Substitutions in an antibody Fv against a Microbacterium ACT domain-containing protein

Target, an ACT domain-containing protein from Microbacterium: MSAHVVEVVITGHLGPTLSCALDRYDVADRDDGTTSITGLLEDRSELRGLLGVLDDLDIEVVSVNRVTPA

Starting Fv, with heavy chain (HC) and light chain (LC) each numbered sequentially: VH: QVQLVQSGAEVKKPGASVKVSCKASGYTFTDHAINWVRQAPGQGLEWIGVISSRRGESWLDQKFKDRVTITVDKSTSTAYMELSSLRSEDTAVYYCARPSLSHGGMAYWGQGTLVTVSS VL: EIVLTQSPATLSLSPGERATLSCRASESLKSNYISLVNWFQQKPGQPPKLLIHAASKLVSGVPSRFSGSGSGTDFTLTISSLEPEDFAVYFCQQVGPNSATFGGGTKVEIK

Predicted structure:
Amino acid sequence: MSAHVVEVVITGHLGPTLSCALDRYDVADRDDGTTSITGLLEDRSELRGLLGVLDDLDIEVVSVNRVTPA
Amino acid sequence: QVQLVQSGAEVKKPGASVKVSCKASGYTFTDHAINWVRQAPGQGLEWIGVISSRRGESWLDQKFKDRVTITVDKSTSTAYMELSSLRSEDTAVYYCARPSLSHGGMAYWGQGTLVTVSS
Amino acid sequence: EIVLTQSPATLSLSPGERATLSCRASESLKSNYISLVNWFQQKPGQPPKLLIHAASKLVSGVPSRFSGSGSGTDFTLTISSLEPEDFAVYFCQQVGPNSATFGGGTKVEIK
């Protein structure tokens, strides 16, 4: 895929200590008990890398969406 | 290859401050946070805190909140940990550590900096 | 504050024996917060070496004789058959939302 802003939503909250493991992304805990991880991804291999980190952390992914520019 | 090279050993008197540096190489510095961990002689590991190298925001263990400052200098790819009001029980090896890209655990460690606090 | 209690403090064994190391957390984190348990090996004069992440996932390059298990508050590191290089100190670590607490360590020493 071309470079796009992608949002990955996970179940649970990371808090500041764990958010630093994802330091190159914008991480926001949400009111519904999920967390959004947002960043510019240059290609599919970067997305696979992020999903791999989440899997290694035993984190459940809720959704992966392309974010439309405002 | 990822390397974290720390500043040399320090000997300090009680009440002084110490600032330990951790120079990173082999990766994009702003992609990964830096943790600080210490170990007193013959004792276990104690987490001090973590800093976002991209944002410069830090989070500290409550024990260190009032005495530790963690900073980064992006232009030199270096993290710093300063501990003030030193006591003899602060004698320890101080480590910096970075998470692994693949699993987020602290896989890359500096060589350690011995800080000795003696009167 | 979460406290990690490792037991035993010292485990005296011979090469070829099975080592079982325990790590107990004083409480589980709230259901909305993610918590991770890691295991480290440390030899004298060296920084810690990460062996296991996410309680049970083996780090690349770590021998398969190492395994981790557990959930909630009780976690275990197992070394199925001790090699001479495995005599070291082992630390568990819990990474939570506001802290990354280490246990007190278990020293595995030659009998």

All structures and binding changes here are computed predictions, not experimental observations.

1. HC Asp31, in CDR-H1, forms a salt bridge with target Arg24. Would the HC Asp31→Thr candidate bind less well than its parent, the best design so far?

Result: No, it is predicted to bind about as well, and the starting design remains the parent. Threonine only grazes target Asp23 and Arg24, which suggests that the salt bridge adds little.

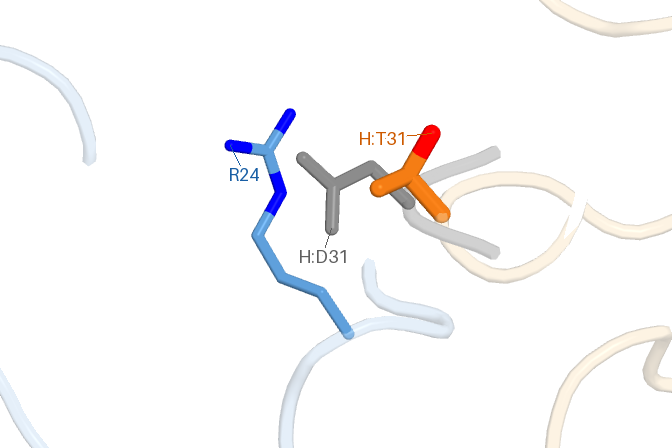
HC Asp31→Thr beside target Arg24, with the old side chain gray, the new one orange and the target blue. In every panel, a dashed line is a polar contact in that particular model; the text follows the consensus of the predictions, so the two can differ.

2. LC Lys57, in CDR-L2, lies against target Asp56 and hydrogen-bonds to the backbone of target Asp55. If the parent acquires LC Lys57→Asn, which way does binding move?

Result: Downward, by prediction, so the parent stays. The candidate cannot be placed reliably on the target, leaving its contacts unknown. Losing a positive charge beside an acidic patch is a plausible cause.

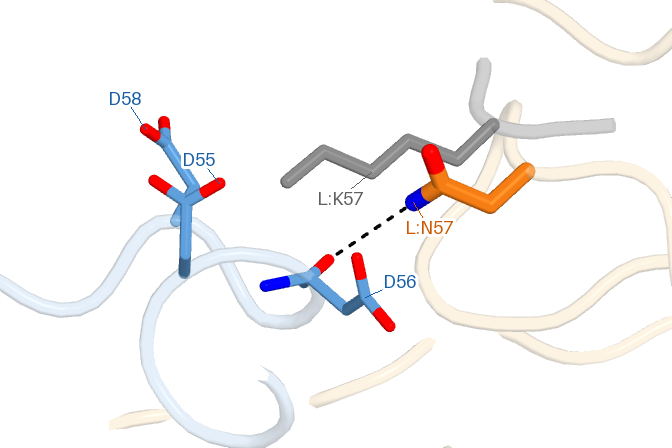
LC Lys57→Asn with target Asp55, Asp56 and Asp58.

3. HC His103, in CDR-H3, rests on target Asp56. Would you expect HC His103→Asn to loosen the binder's hold?

Result: No, the predicted hold is essentially unchanged, and the parent is kept. The smaller asparagine just brushes target Asp56 and Leu57, so the ring's contact appears dispensable.

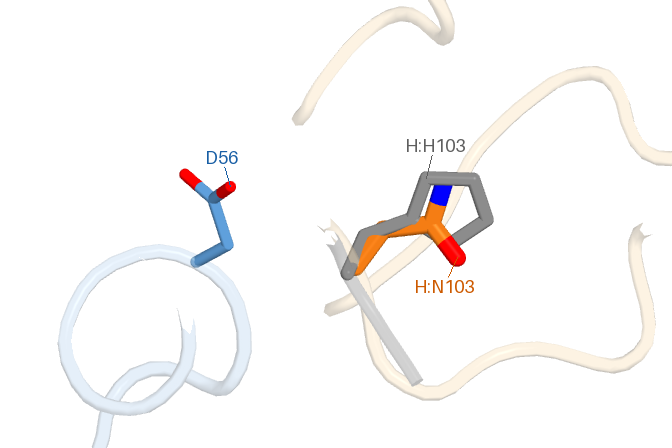
HC His103→Asn with target Asp56.

4. In CDR-H2, HC Val50 touches target Cys20, while HC Arg54 hydrogen-bonds to the target backbone from Asp23 to Tyr25 and pairs with target Asp26. Will HC Val50→Ile + HC Arg54→Asn let the binder engage more strongly?

Result: No, about as strongly in the model, and neither substitution is kept. Isoleucine reaches target Thr17 as well as Cys20. Asparagine holds on to target Asp23 but gives up the other contacts, including the salt bridge. Either both changes matter little, or a gain offsets a loss.

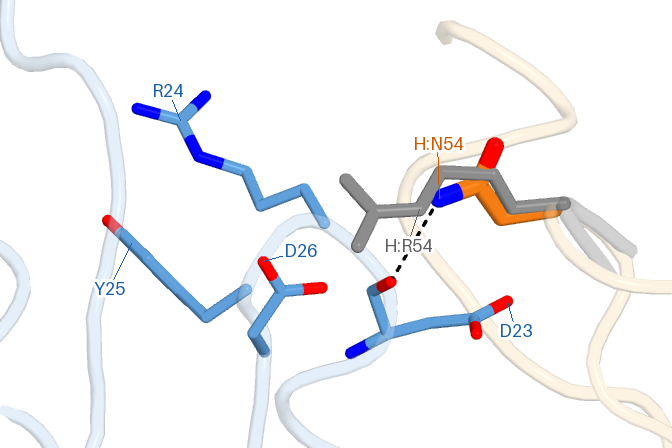
HC Arg54→Asn with target Asp23, Arg24, Tyr25 and Asp26.

5. HC Ser58, in CDR-H2, has no lasting contact with the target. LC Pro97, in CDR-L3, hydrogen-bonds through its backbone to target Thr17. Would HC Ser58→Ala + LC Pro97→Glu bind less well than the parent?

Result: No, it is predicted to bind better, and it becomes the parent. Alanine also stays clear of the target, glutamate keeps the same backbone bonds, and nearby LC Val95 gains contact with target Thr17. Removing proline's ring may let the loop settle differently, but this candidate alone cannot assign credit to either substitution.

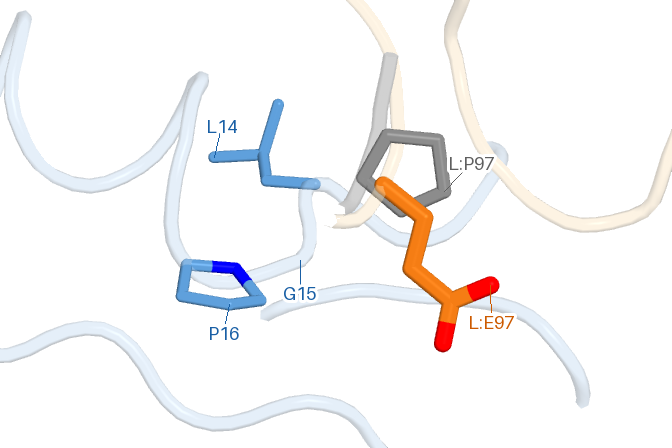
LC Pro97→Glu with target Leu14, Gly15 and Pro16.

6. LC Ile34, in CDR-L1, nestles among target Gly12, His13, Leu14, Leu18 and Ile59, with a backbone hydrogen bond to His13. If the parent takes on LC Ile34→Leu, which direction does binding go?

Result: Downward, the model predicts, and isoleucine stays. No dependable bound arrangement emerges. The two residues are equally large, but isoleucine branches closer to the backbone, so this site probably selects for shape as well as hydrophobicity.

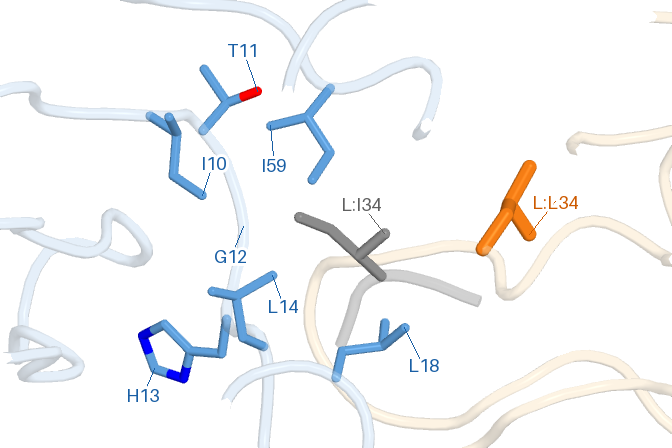
LC Ile34→Leu, laid onto the earlier design's pose, with target residues including Gly12, His13, Leu14, Leu18 and Ile59.

7. HC Gly104, in CDR-H3, makes only glancing contact with target Ala21. Would you expect HC Gly104→Leu to loosen the hold?

Result: No, the predicted hold tightens greatly, and this candidate becomes the parent. Leucine packs against target Ala21, Leu22 and Leu57, probably burying a hydrophobic patch that glycine leaves uncovered. That apparently outweighs the losses elsewhere: LC His53 and LC Lys57 give up hydrogen bonds to the target backbone, and LC Ile34 leaves target Gly12.

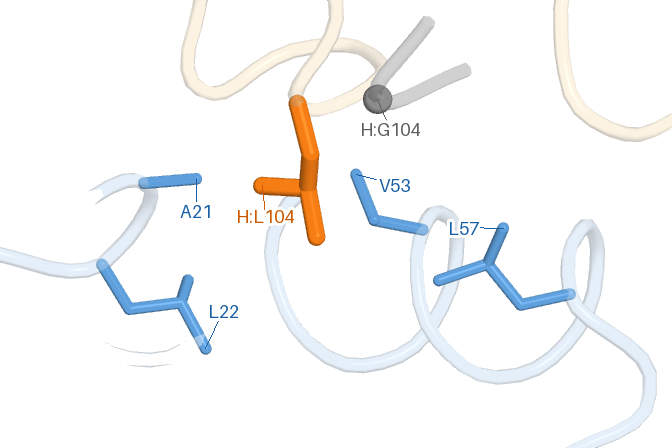
HC Gly104→Leu with target Ala21, Leu22, Val53 and Leu57.

8. LC Asn32, in CDR-L1, shares a backbone-to-backbone hydrogen bond with target His13. Will LC Asn32→Gly let the binder engage more strongly?

Result: No, predicted binding is about the same, and the parent is unchanged. Glycine makes the same bond, which needs only main-chain atoms. That probably explains why the side chain can go.

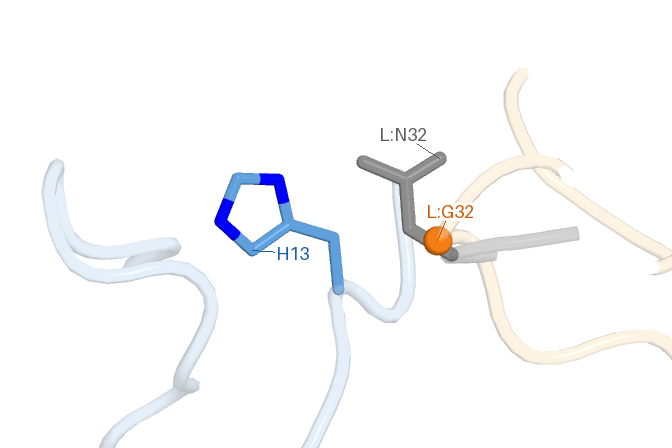
LC Asn32→Gly with target His13.

9. HC Asp31 now meets target Arg24 through packing, a backbone hydrogen bond and a salt bridge, while HC His103 only skims target Val53. Would HC Asp31→Asn + HC His103→Phe bind less well than the parent?

Result: Yes, less well by prediction, so both are dropped. Asparagine retains only the packing against target Arg24, while phenylalanine reaches target Leu14, Leu18, Leu22 and Leu57. The lost polar bonds may be responsible, although threonine at HC position 31 is tolerated in candidate 1. Alternatively, the ring may crowd the patch that HC Leu104 already occupies. The two effects cannot be separated here.

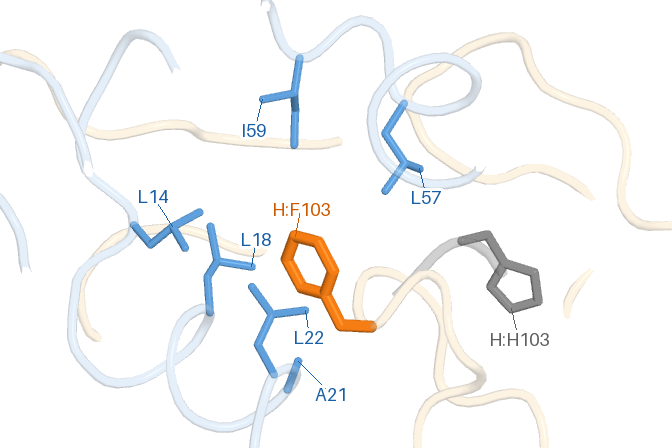
HC His103→Phe, with the old binder laid onto the new pose, among target Leu14, Leu18, Ala21, Leu22, Leu57 and Ile59.

10. LC Lys57 still lies against target Asp56, now without its hydrogen bond. Supposing the parent acquires LC Lys57→Ile, which way does binding move?

Result: Downward in the model, so lysine stays. Isoleucine also touches target Asp56, so contact alone does not explain the drop. Both isoleucine and the earlier asparagine remove a positive charge, suggesting that lysine's attraction to this acidic surface matters.

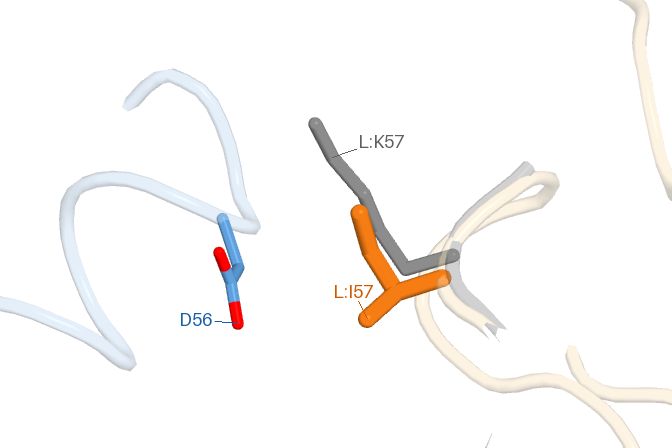
LC Lys57→Ile with target Asp56.

11. HC Ser52, in CDR-H2, hydrogen-bonds to target Asp23. Would you expect HC Ser52→His to loosen the hold?

Result: Yes, it is predicted to loosen, and serine is retained. Histidine still bonds to target Asp23 and presses against it and Cys20. However, HC Ala33 loses contact with target Asp23, and HC Arg54 loses its salt bridge to target Asp26. The larger ring probably displaces its neighbors from a closely fitted site.

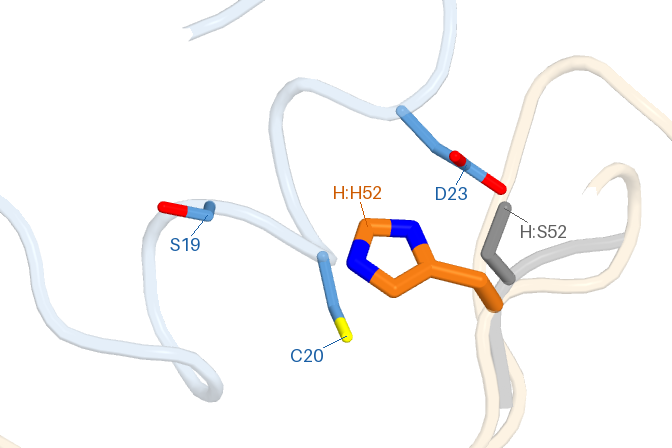
HC Ser52→His with target Ser19, Cys20 and Asp23.

12. In the current parent, LC Ile34 touches target Leu14, Leu18 and Ile59 and keeps its backbone bond with target His13. Will LC Ile34→Leu let this binder engage more strongly?

Result: No, predicted binding is far weaker, and the parent stands. Leucine makes no sustained contact with the target. The heavy chain suffers too, losing contacts with target Ala21, Leu22 and Asp23, while the light chain gains contacts with target Asp56. A poor fit at this one position seems to shift the whole interface.

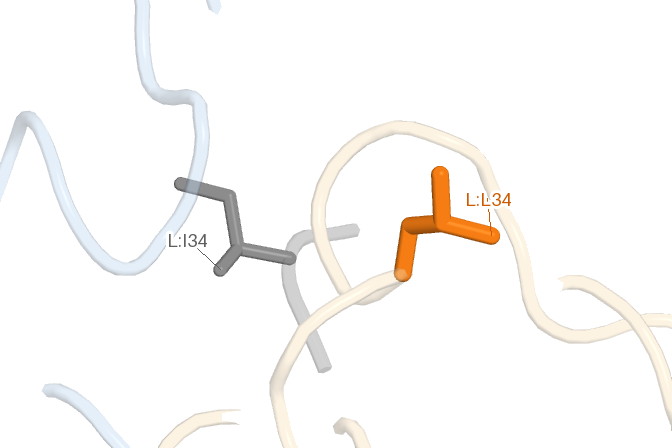
LC Ile34→Leu, with the old binder laid onto the new pose.

13. LC Glu97 shares a backbone hydrogen bond with target Thr17. Would LC Glu97→Pro, which restores the starting residue, bind less well than the parent?

Result: Yes, far less well by prediction, so glutamate stays. Proline still bonds to target Thr17 and adds contact with target Leu18. Elsewhere, heavy-chain contacts with target Cys20, Ala21 and Asp23 disappear as light-chain contacts with target Asp56 form. Proline's rigidity may alter how the Fv sits. Because HC Ala58 is untouched, this points to LC Glu97 as the useful substitution in candidate 5.

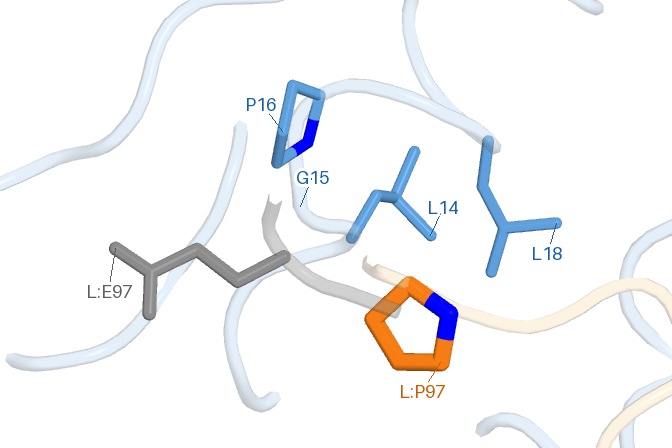
LC Glu97→Pro with target Leu14, Gly15, Pro16 and Leu18.

14. HC Leu104 sits against target Ala21, Leu22 and Leu57. If the parent takes on HC Leu104→Thr, where does binding go?

Result: Steeply downward, the model predicts, and leucine is kept. Threonine reaches only target Leu57. HC Pro99 also leaves target Ala21, and LC Asn32 and LC Tyr33 lose contacts with target His13. Like glycine, the short, polar threonine probably cannot cover the hydrophobic patch.

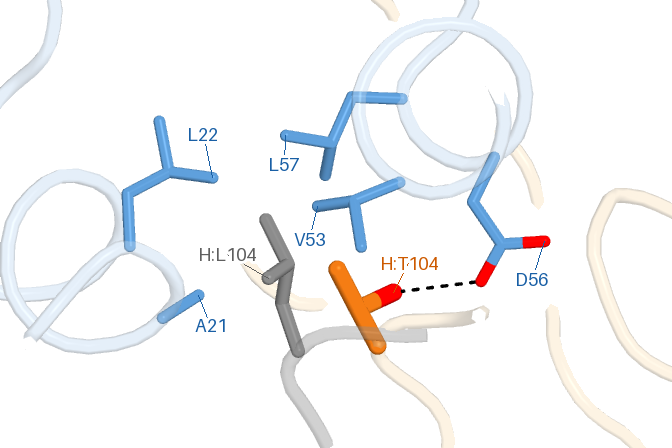
HC Leu104→Thr with target Ala21, Leu22, Val53, Asp56 and Leu57.

15. HC Trp59, in CDR-H2, covers target Pro16 and Cys20, while the framework residue LC His53 scarcely reaches target Asp56. Would you expect HC Trp59→Thr + LC His53→Arg to loosen the hold?

Result: Yes, the modelled hold loosens, and neither is carried forward. Arginine forms a salt bridge with target Asp56, while threonine keeps target Pro16 but loses Cys20. Losing tryptophan's broad surface may cost more than the bridge returns, though neither substitution is tested alone.

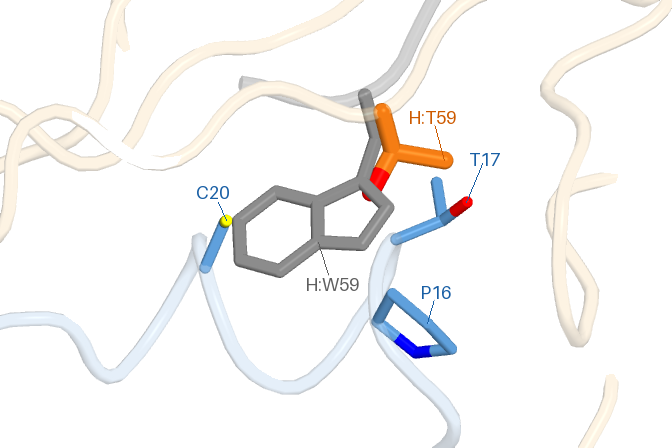
HC Trp59→Thr with target Pro16, Thr17 and Cys20.

16. LC Gly96, in CDR-L3, lightly brushes target Leu14, Thr17 and Leu18. Will LC Gly96→Leu let the binder engage more strongly?

Result: Yes, more strongly by prediction, and this candidate becomes the parent. Leucine itself has no persistent target contact, so direct packing does not explain the gain. LC Asn98 newly touches target Pro16, hinting that the substitution reshapes or steadies the loop.

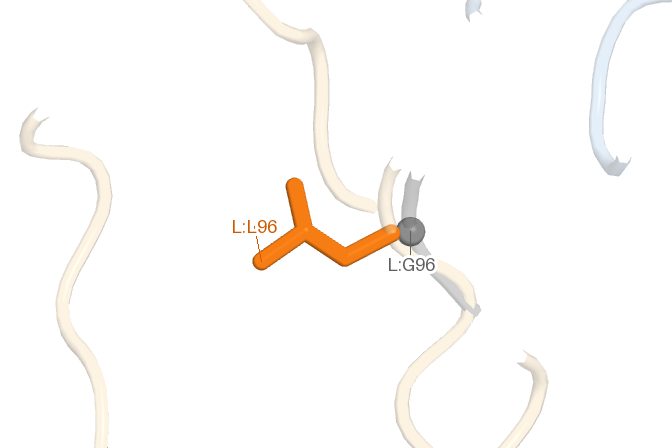
LC Gly96→Leu, with no target residue near enough to be drawn.

17. LC Glu97, now next to LC Leu96, hydrogen-bonds through its backbone to target Thr17. In this setting, would LC Glu97→Pro bind less well than the parent?

Result: Yes, it is predicted to bind less well, and glutamate remains. Proline preserves those bonds, but LC Asn98 leaves target Pro16, LC Tyr33 leaves target Gly15, and HC Leu101 leaves target Leu22. The cost again looks indirect, perhaps arising from loop geometry.

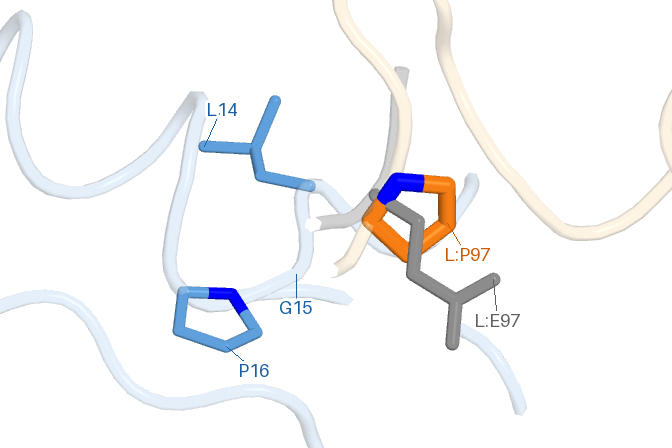
LC Glu97→Pro with target Leu14, Gly15 and Pro16.

The best design overall is candidate 16, carrying HC Ser58→Ala + HC Gly104→Leu + LC Gly96→Leu + LC Pro97→Glu. It is predicted to bind far better than the start, and its interface is modelled with confidence.

Final design: VH: QVQLVQSGAEVKKPGASVKVSCKASGYTFTDHAINWVRQAPGQGLEWIGVISSRRGEAWLDQKFKDRVTITVDKSTSTAYMELSSLRSEDTAVYYCARPSLSHLGMAYWGQGTLVTVSS VL: EIVLTQSPATLSLSPGERATLSCRASESLKSNYISLVNWFQQKPGQPPKLLIHAASKLVSGVPSRFSGSGSGTDFTLTISSLEPEDFAVYFCQQVLENSATFGGGTKVEIK

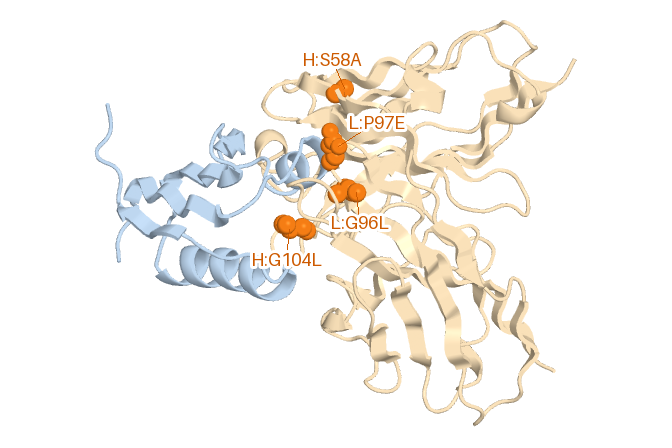
The whole final complex, with the target pale blue, the binder pale orange and the side chains that differ from the start as orange spheres.

The predictions favor a binder that covers this target's hydrophobic surface with well-fitted aliphatic side chains. HC position 104 does best with leucine, which in the final design meets target Ala21, Leu22 and Val53. LC position 34 favors isoleucine against target Leu14, Leu18 and Ile59, with its backbone bonded to target His13. In CDR-L3, LC Leu96 and LC Glu97 are favored, apparently for how they present the loop to target Pro16 and Thr17.

At the acidic edges, the predictions favor a small hydrogen-bond donor, HC Ser52, beside target Asp23 and a positive side chain, LC Lys57, beside target Asp56. Keeping HC Trp59 over target Pro16 and Cys20 also looks prudent, on weaker evidence. HC positions 31 and 103 and LC position 32 tolerate the small replacements tried singly.

The predictions disfavor glycine or threonine at HC position 104, bulk at HC position 52, leucine at LC position 34, loss of charge at LC position 57 and proline at LC position 97. They also suggest judging each new contact by what happens across the interface, since a side chain can touch more of the target while its neighbors lose their grip.